# Antibody variants against ribosomal silencing factor RsfS

The target is ribosomal silencing factor RsfS from Aminobacteriaceae: MSDKKELVNQYMFLLDALADKRGLDITLMDLGEKSTISDTFILVTANSDIHMGTLLNATEEALDKKGVSSIIEGRNSTQWCLIDAGNIVIHIFSRKGREFYHLEKVWGDCPSYSYEYLD

The starting antibody Fv, numbered sequentially along each chain, is: VH: EVQLVQSGAEVKKPGASVKVSCKASGYTFNLVEMHWVRQAPGQGLEWIGYIIPAIDSTTYRRKFQGRVTMTADTSTSTVYMELSSLRSEDTAVYYCARKPLFPLPGLYKVYWGQGTLVTVSS VL: DVQVTQSPSSLSASVGDRVTITCRSSQSVLVRKGKSLLSWYLHKPGKAPQLLIYEASTRASGVPDRFSGSGSGTDFTLTISSLQPEDFATYYCQQEEFFLWTFGQGTKVEIK

The predicted pose of the binder on its target:
């Protein structure tokens, strides 16, 4: 029953990086066996196009410091930017994009952890 | 049930462009990868590239960079592939293919369009 | 660029034969959740390609048990345990690297 704490600790460097840049509604989702792509999603909401870029850069920088390779989809998108780091995928949404695509609802039965409530 | 219906056959002259459409029905056009693959006469399957319509992200095989453009119209659930500066070796059947962006276990399905013959002749 | 090579390029076989097709990638195939991202397709003239195997060894829905896949790293195999009349077609392996697809050149299975 320490899987929650272990997973959060493993990716805390990403959660902290997003929080340092004032990412909104930062959520870590433990997909487990319900995803064929990765073990974990991180969702974050930006309040502007510029803020999306800031969160993207913070994510890239944090992954680079850990030596984790990634591929970015939608770098210039105003709705949804996706950073695929293999075992984890980071999703940066506008508020409208977050609500429209409903990723946390699609995996609603998976454990999810809001950054604000991790302590 | 997902169906992909492509536009009809095209005959083009060298140097022209062609735009092939692929319309999805029977399923929401939201969290998918839309790939394009072609087969020239006597040849194997050749991947051209993809578009992720939800995030308007495209990537093209290097061979096609500068000649191919993929677009999506989410309001009509349609993707388009435009190939310019056509040559005779671009004569092929062009397929669209749909793969879930985040496939669920046991629900991995790839749907294919019926194919569109593009003939490039002088 | 990743290159994917199949062996043989063609073969002749009779109904009931065991058929083995190999696929070799120029680099190790991407692994997600312990599964190699390598698929096998069947393709007949005038029809769309049909997925047989994904994740190296998982049979797609509705695909008969005579089809099986195996392998890891750079070397993969499709086996048809007892060839049926409807199995005469061209077979392709397809590697996926993130969202990038690479097809092998194909293996034509012809009636003997």

All structures and binding outcomes here are computational estimates, and none has been measured.

## Heavy-chain Ile55Lys, Leu101Ile and Phe102Leu

With the starting design as our template, heavy-chain Ile55Lys, Leu101Ile and Phe102Leu are predicted to weaken binding sharply. Ile55 normally lies against target Glu73 and Trp80, Leu101 only grazes the target, and Phe102 nestles among target Phe41, Trp80, Leu82, His91 and Trp107. The variant has no reliable placement, so we cannot assign blame.

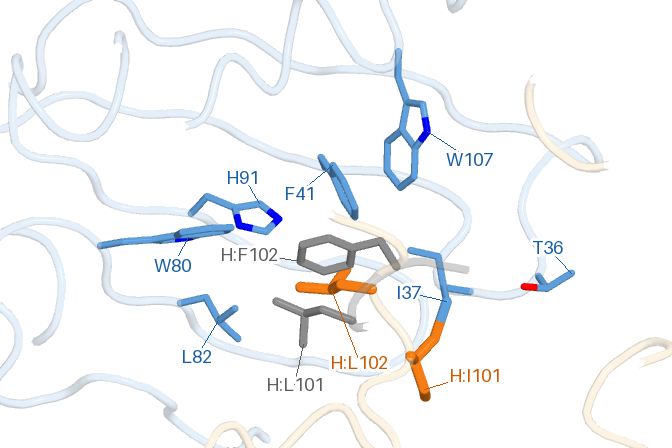
Heavy-chain Phe102Leu and Leu101Ile, old side chains gray and new ones orange, with target residues including Phe41, Trp80 and Trp107 in blue. The close-ups each come from a single predicted structure, whose polar contacts are dashed; the text counts only contacts that most of the models share.

## Heavy-chain Ala54Phe and light-chain Phe98Ser

The calculation strongly disfavors heavy-chain Ala54Phe with light-chain Phe98Ser. Ala54 fits against target Trp80 and Tyr101, while Phe98 covers target Ile71 and Asp84. No dependable complex emerges, perhaps because one substitution crowds its site or the other strips away contact surface.

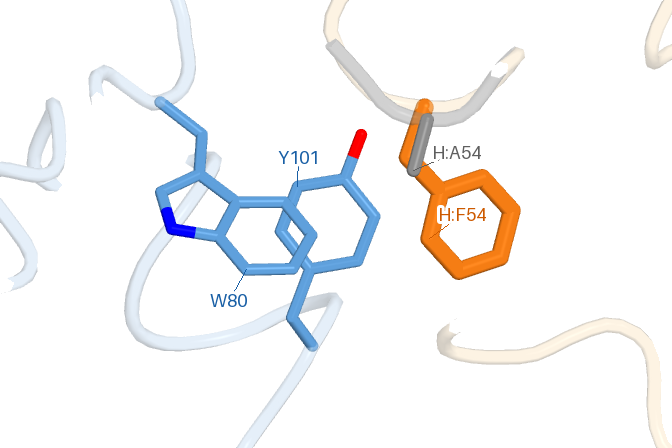
Heavy-chain Ala54Phe beside target Trp80 and Tyr101.

## Heavy-chain Ala54Arg and Leu104Val

Heavy-chain Ala54Arg with Leu104Val also greatly weakens predicted binding. The new contacts are uncertain. Arginine may be too large for alanine's place, or valine too short to reach target Trp107 as leucine does.

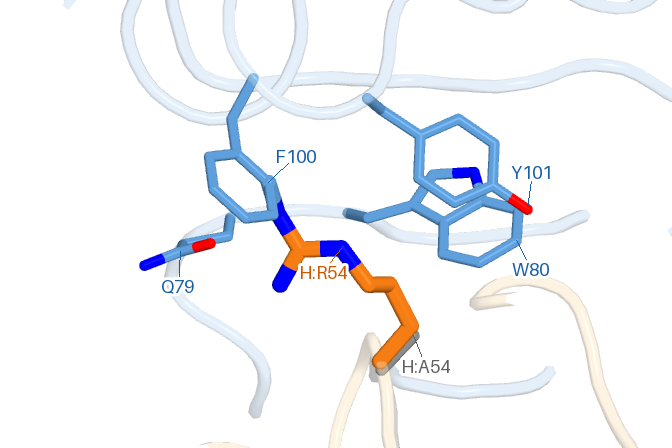
Heavy-chain Ala54Arg near target Trp80, Phe100 and Tyr101.

## Light-chain Lys33Ser

On its own, light-chain Lys33Ser is heavily disfavored. The lysine forms a salt bridge with target Asp39 and hydrogen bonds to the backbone of target Gly32 and Ser35. With serine, the antibody finds no convincing position, suggesting that lysine's reach and charge matter.

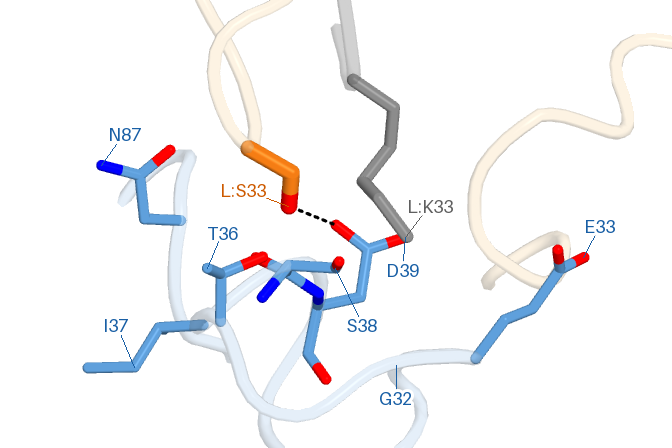
Light-chain Lys33Ser with target Gly32, Thr36, Ser38 and Asp39.

## Heavy-chain Ser57Arg and Pro103Ala, light-chain Glu55Val

Predicted binding falls steeply with heavy-chain Ser57Arg and Pro103Ala plus light-chain Glu55Val. In the template, Ser57 hydrogen-bonds to target Glu73 and Gly74, Pro103 meets target Thr36 and Ile37, and Glu55 merely brushes that threonine. Arginine could complement Glu73 but may not fit; without a trustworthy structure, the cause stays open.

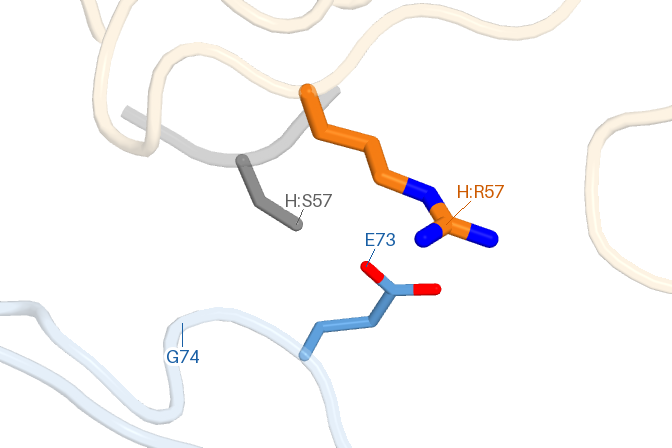
Heavy-chain Ser57Arg beside target Glu73 and Gly74.

## Heavy-chain Tyr50His, light-chain Lys33Thr and Phe98Tyr

Combining heavy-chain Tyr50His with light-chain Lys33Thr and Phe98Tyr is strongly disfavored. Tyr50 ordinarily hydrogen-bonds to target Glu73, and the replacements' contacts are unresolved. Losing the lysine could be explanation enough, so we learn little about the other substitutions.

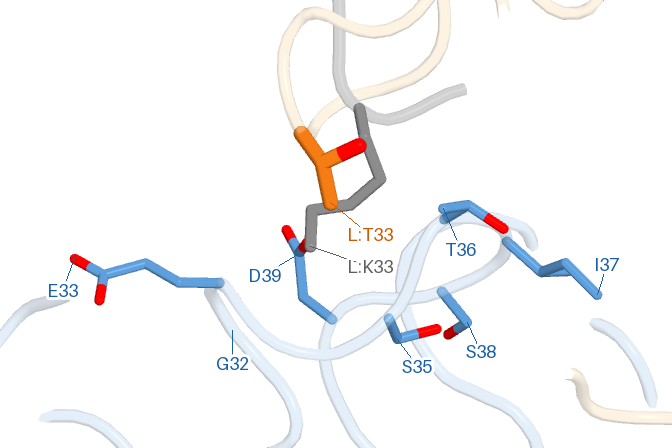
Light-chain Lys33Thr with target Gly32, Ser35 and Asp39.

## Heavy-chain Ile55Leu

Heavy-chain Ile55Leu is predicted to strengthen binding greatly, and this variant becomes the template. Isoleucine touches target Glu73 and Trp80, whereas leucine touches Trp80 and Leu82. Moving the branch farther from the backbone probably suits this hydrophobic strand surface, even though heavy-chain Ser57 loses its hydrogen bond to target Gly74.

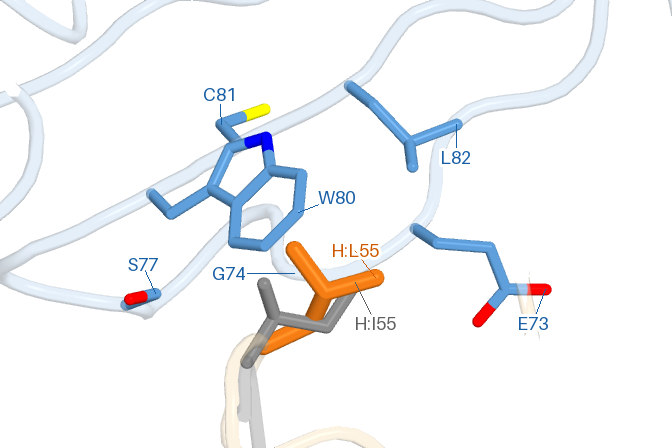
Heavy-chain Ile55Leu with target Glu73, Trp80 and Leu82.

## Heavy-chain Ser57Asp and Pro103Asn

Much weaker binding is expected from heavy-chain Ser57Asp with Pro103Asn. Aspartate may repel target Glu73, serine's hydrogen-bond partner, while asparagine removes the rigid ring resting on target Ile37. Both explanations are tentative, since the complex cannot be modelled reliably.

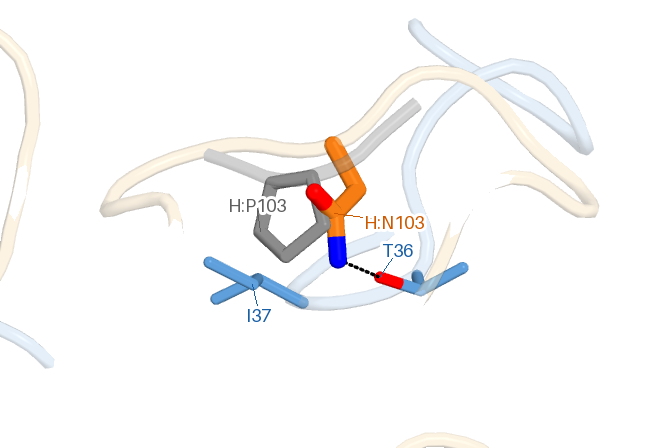
Heavy-chain Pro103Asn beside target Thr36 and Ile37.

## Heavy-chain Leu31Phe, Leu55Ile and Leu101Phe

Heavy-chain Leu31Phe, Leu55Ile and Leu101Phe are disfavored by a wide margin. No clear binding geometry results. Returning to isoleucine undoes a favored substitution, and the added rings might crowd target Trp80, which Leu31 contacts and Leu101 skims.

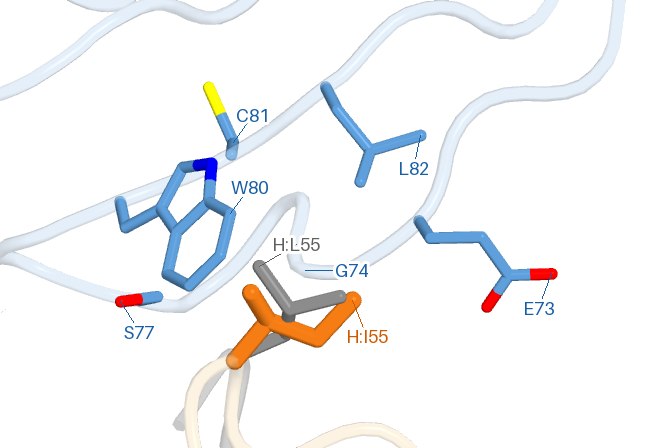
Heavy-chain Leu55Ile near target Glu73, Trp80 and Leu82.

## Heavy-chain Leu31Ile, Leu55Met and Phe102Leu

Heavy-chain Leu31Ile, Leu55Met and Phe102Leu leave predicted binding essentially unchanged, so we keep the template. Ile31 retains target Trp80 and Tyr101, and Met55 retains target Trp80 and Leu82. Leu102 gives up target Phe41 but picks up Ile37 and Leu103. Together, these hydrophobic exchanges appear tolerated.

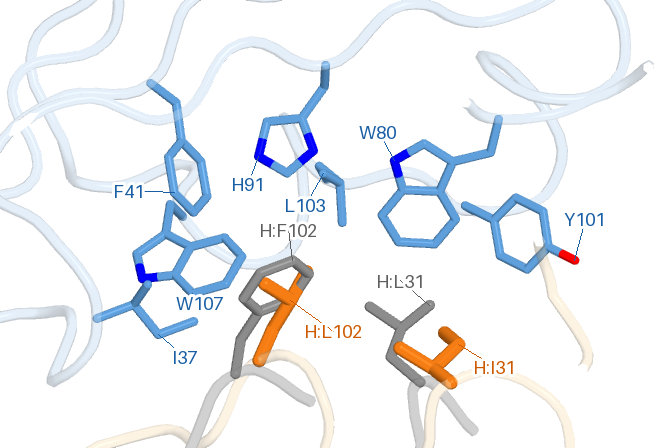
Heavy-chain Phe102Leu and Leu31Ile among target Phe41, Trp80, Tyr101 and Trp107.

## Light-chain Phe98Trp and Phe99Tyr

The calculation favors light-chain Phe98Trp with Phe99Tyr, and both enter the template. Tryptophan keeps target Ile71 and Asp84 while extending to Ala85 and Gly86. Tyrosine stays against target Glu73, adds Ile71 and hydrogen-bonds to Asp84. Heavy-chain Ser57 also regains its bond to target Gly74. The broader ring, the new hydroxyl or both could be responsible.

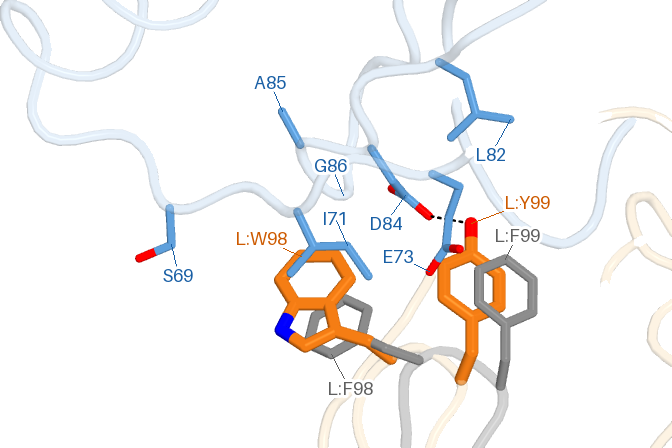
Light-chain Phe98Trp and Phe99Tyr with target Ile71, Glu73, Asp84 and Ala85.

## Light-chain Tyr99Leu

Light-chain Tyr99Leu is predicted to weaken binding. Leucine hardly reaches target Glu73, and it loses both the Ile71 contact and the hydrogen bond to Asp84. Tyrosine appears to contribute, though we cannot separate ring from hydroxyl.

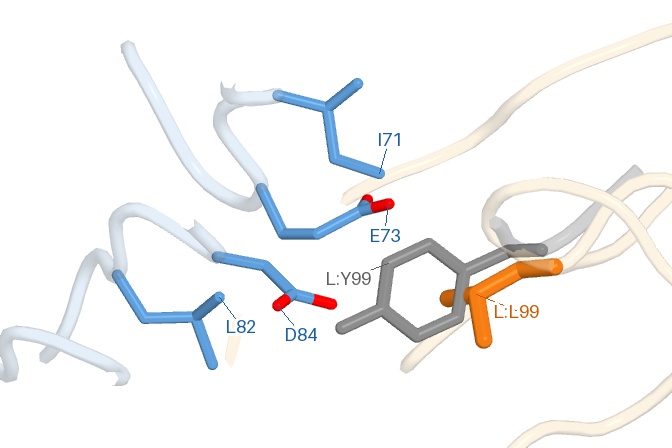
Light-chain Tyr99Leu near target Ile71, Glu73 and Asp84.

## Heavy-chain Tyr50Asn and Phe102Met

Pairing heavy-chain Tyr50Asn with Phe102Met is disfavored. Asparagine loses tyrosine's hold on target Glu73, and heavy-chain Ile52 lets go of it too. Methionine trades target Leu82 and His91 for Leu103. Either substitution could account for the decline.

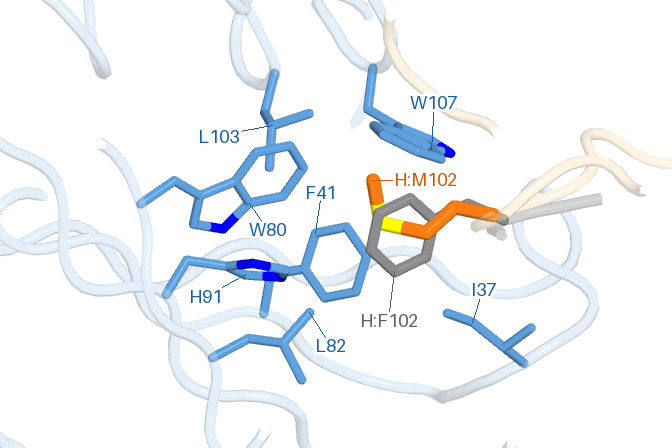
Heavy-chain Phe102Met among target Phe41, Leu82, His91 and Leu103.

## Heavy-chain Leu55His

With heavy-chain Leu55His, computed binding is far weaker. Histidine keeps leucine's contacts with target Glu73, Trp80 and Leu82 and adds Gly74, while heavy-chain Ser57 loses its bond to that glycine. A polar ring probably suits this largely hydrophobic spot poorly.

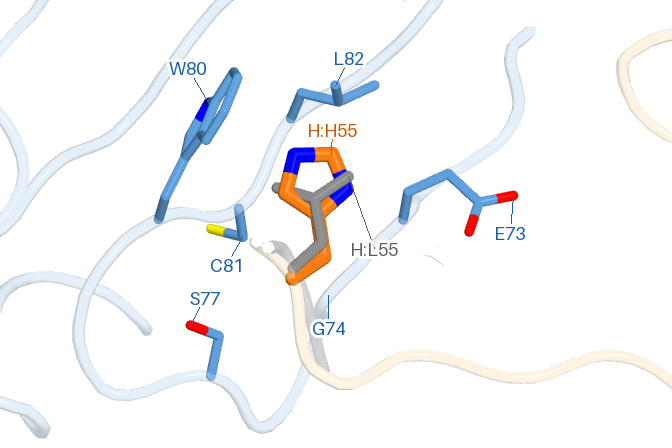
Heavy-chain Leu55His with target Glu73, Gly74, Trp80 and Leu82.

## Heavy-chain Leu55Phe

Heavy-chain Leu55Phe is disfavored too, though less severely. It touches the same target residues as histidine, and the same hydrogen bond disappears. Its hydrophobicity may soften the penalty, but, as isoleucine also suggests, shape seems to matter.

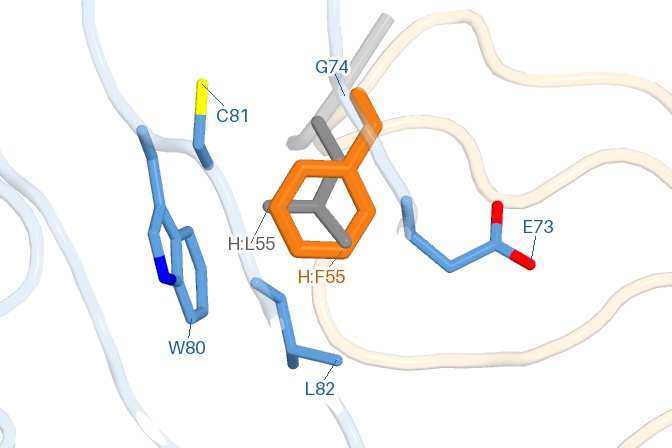
Heavy-chain Leu55Phe with target Glu73, Gly74, Trp80 and Leu82.

## Heavy-chain Leu31Gly and Glu33Ile, light-chain Leu100Thr

Heavy-chain Leu31Gly and Glu33Ile with light-chain Leu100Thr strengthen predicted binding and join the template. Glycine gives up leucine's contact with target Trp80, and the other positions make no lasting contact before or after. Elsewhere, heavy-chain Phe102 exchanges target Trp80 for Val89, and light-chain Arg32 gains a hydrogen bond to target Ser38. The effect may be indirect, as the substituted residues' contacts do not explain it.

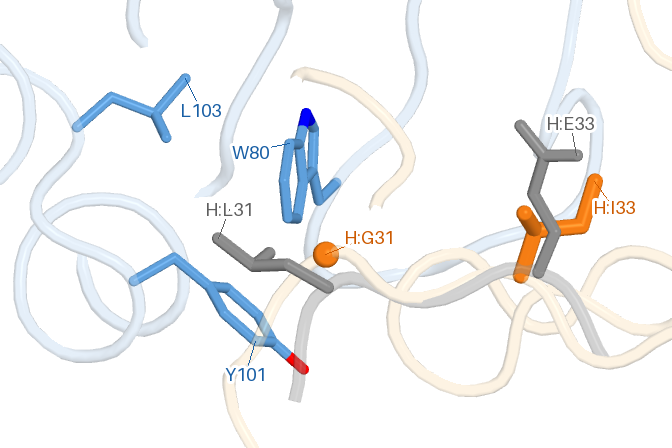
Heavy-chain Leu31Gly and Glu33Ile with target Trp80, Tyr101 and Leu103.

## What this target wants from a binder

The best design carries heavy-chain Leu31Gly, Glu33Ile and Ile55Leu with light-chain Phe98Trp, Phe99Tyr and Leu100Thr. It is predicted to bind far better than the start: VH: EVQLVQSGAEVKKPGASVKVSCKASGYTFNGVIMHWVRQAPGQGLEWIGYIIPALDSTTYRRKFQGRVTMTADTSTSTVYMELSSLRSEDTAVYYCARKPLFPLPGLYKVYWGQGTLVTVSS VL: DVQVTQSPSSLSASVGDRVTITCRSSQSVLVRKGKSLLSWYLHKPGKAPQLLIYEASTRASGVPDRFSGSGSGTDFTLTISSLQPEDFATYYCQQEEWYTWTFGQGTKVEIK

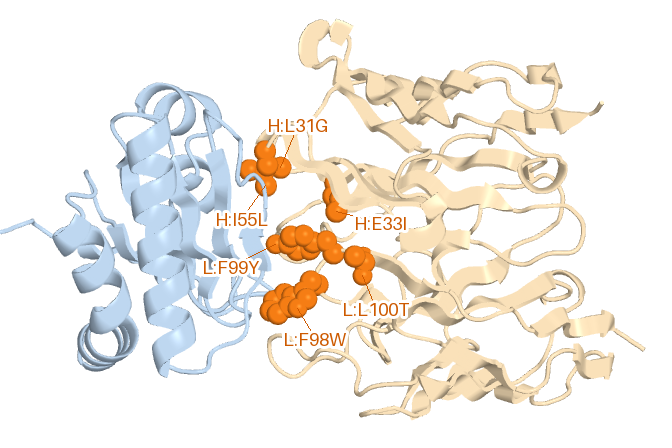
The final complex, with the target pale blue, the antibody pale orange and side chains that differ from the start as orange spheres.

On the target's hydrophobic strands, the predictions favor heavy-chain Leu55 against Trp80 and Leu82, and a sizeable nonpolar residue at heavy-chain 102, where phenylalanine meets target Phe41 and His91. Methionine at 55 and leucine at 102 are tolerated in one combination.

Around the target's acidic residues, they favor charged or hydrogen-bonding partners: light-chain Lys33 for Asp39, and light-chain Tyr99 for Asp84, with the broad ring of Trp98 alongside. Light-chain Arg32 also pairs with target Asp84 but is never varied. Heavy-chain Tyr50 and Ser57 engage target Glu73, though neither is tested alone.

The predictions argue against shortening light-chain Lys33, replacing light-chain Tyr99 with leucine, or placing isoleucine, histidine or phenylalanine at heavy-chain 55. On the less certain evidence of combined substitutions, they also discourage bulk at heavy-chain 54, charge at heavy-chain 57 and loss of heavy-chain Pro103.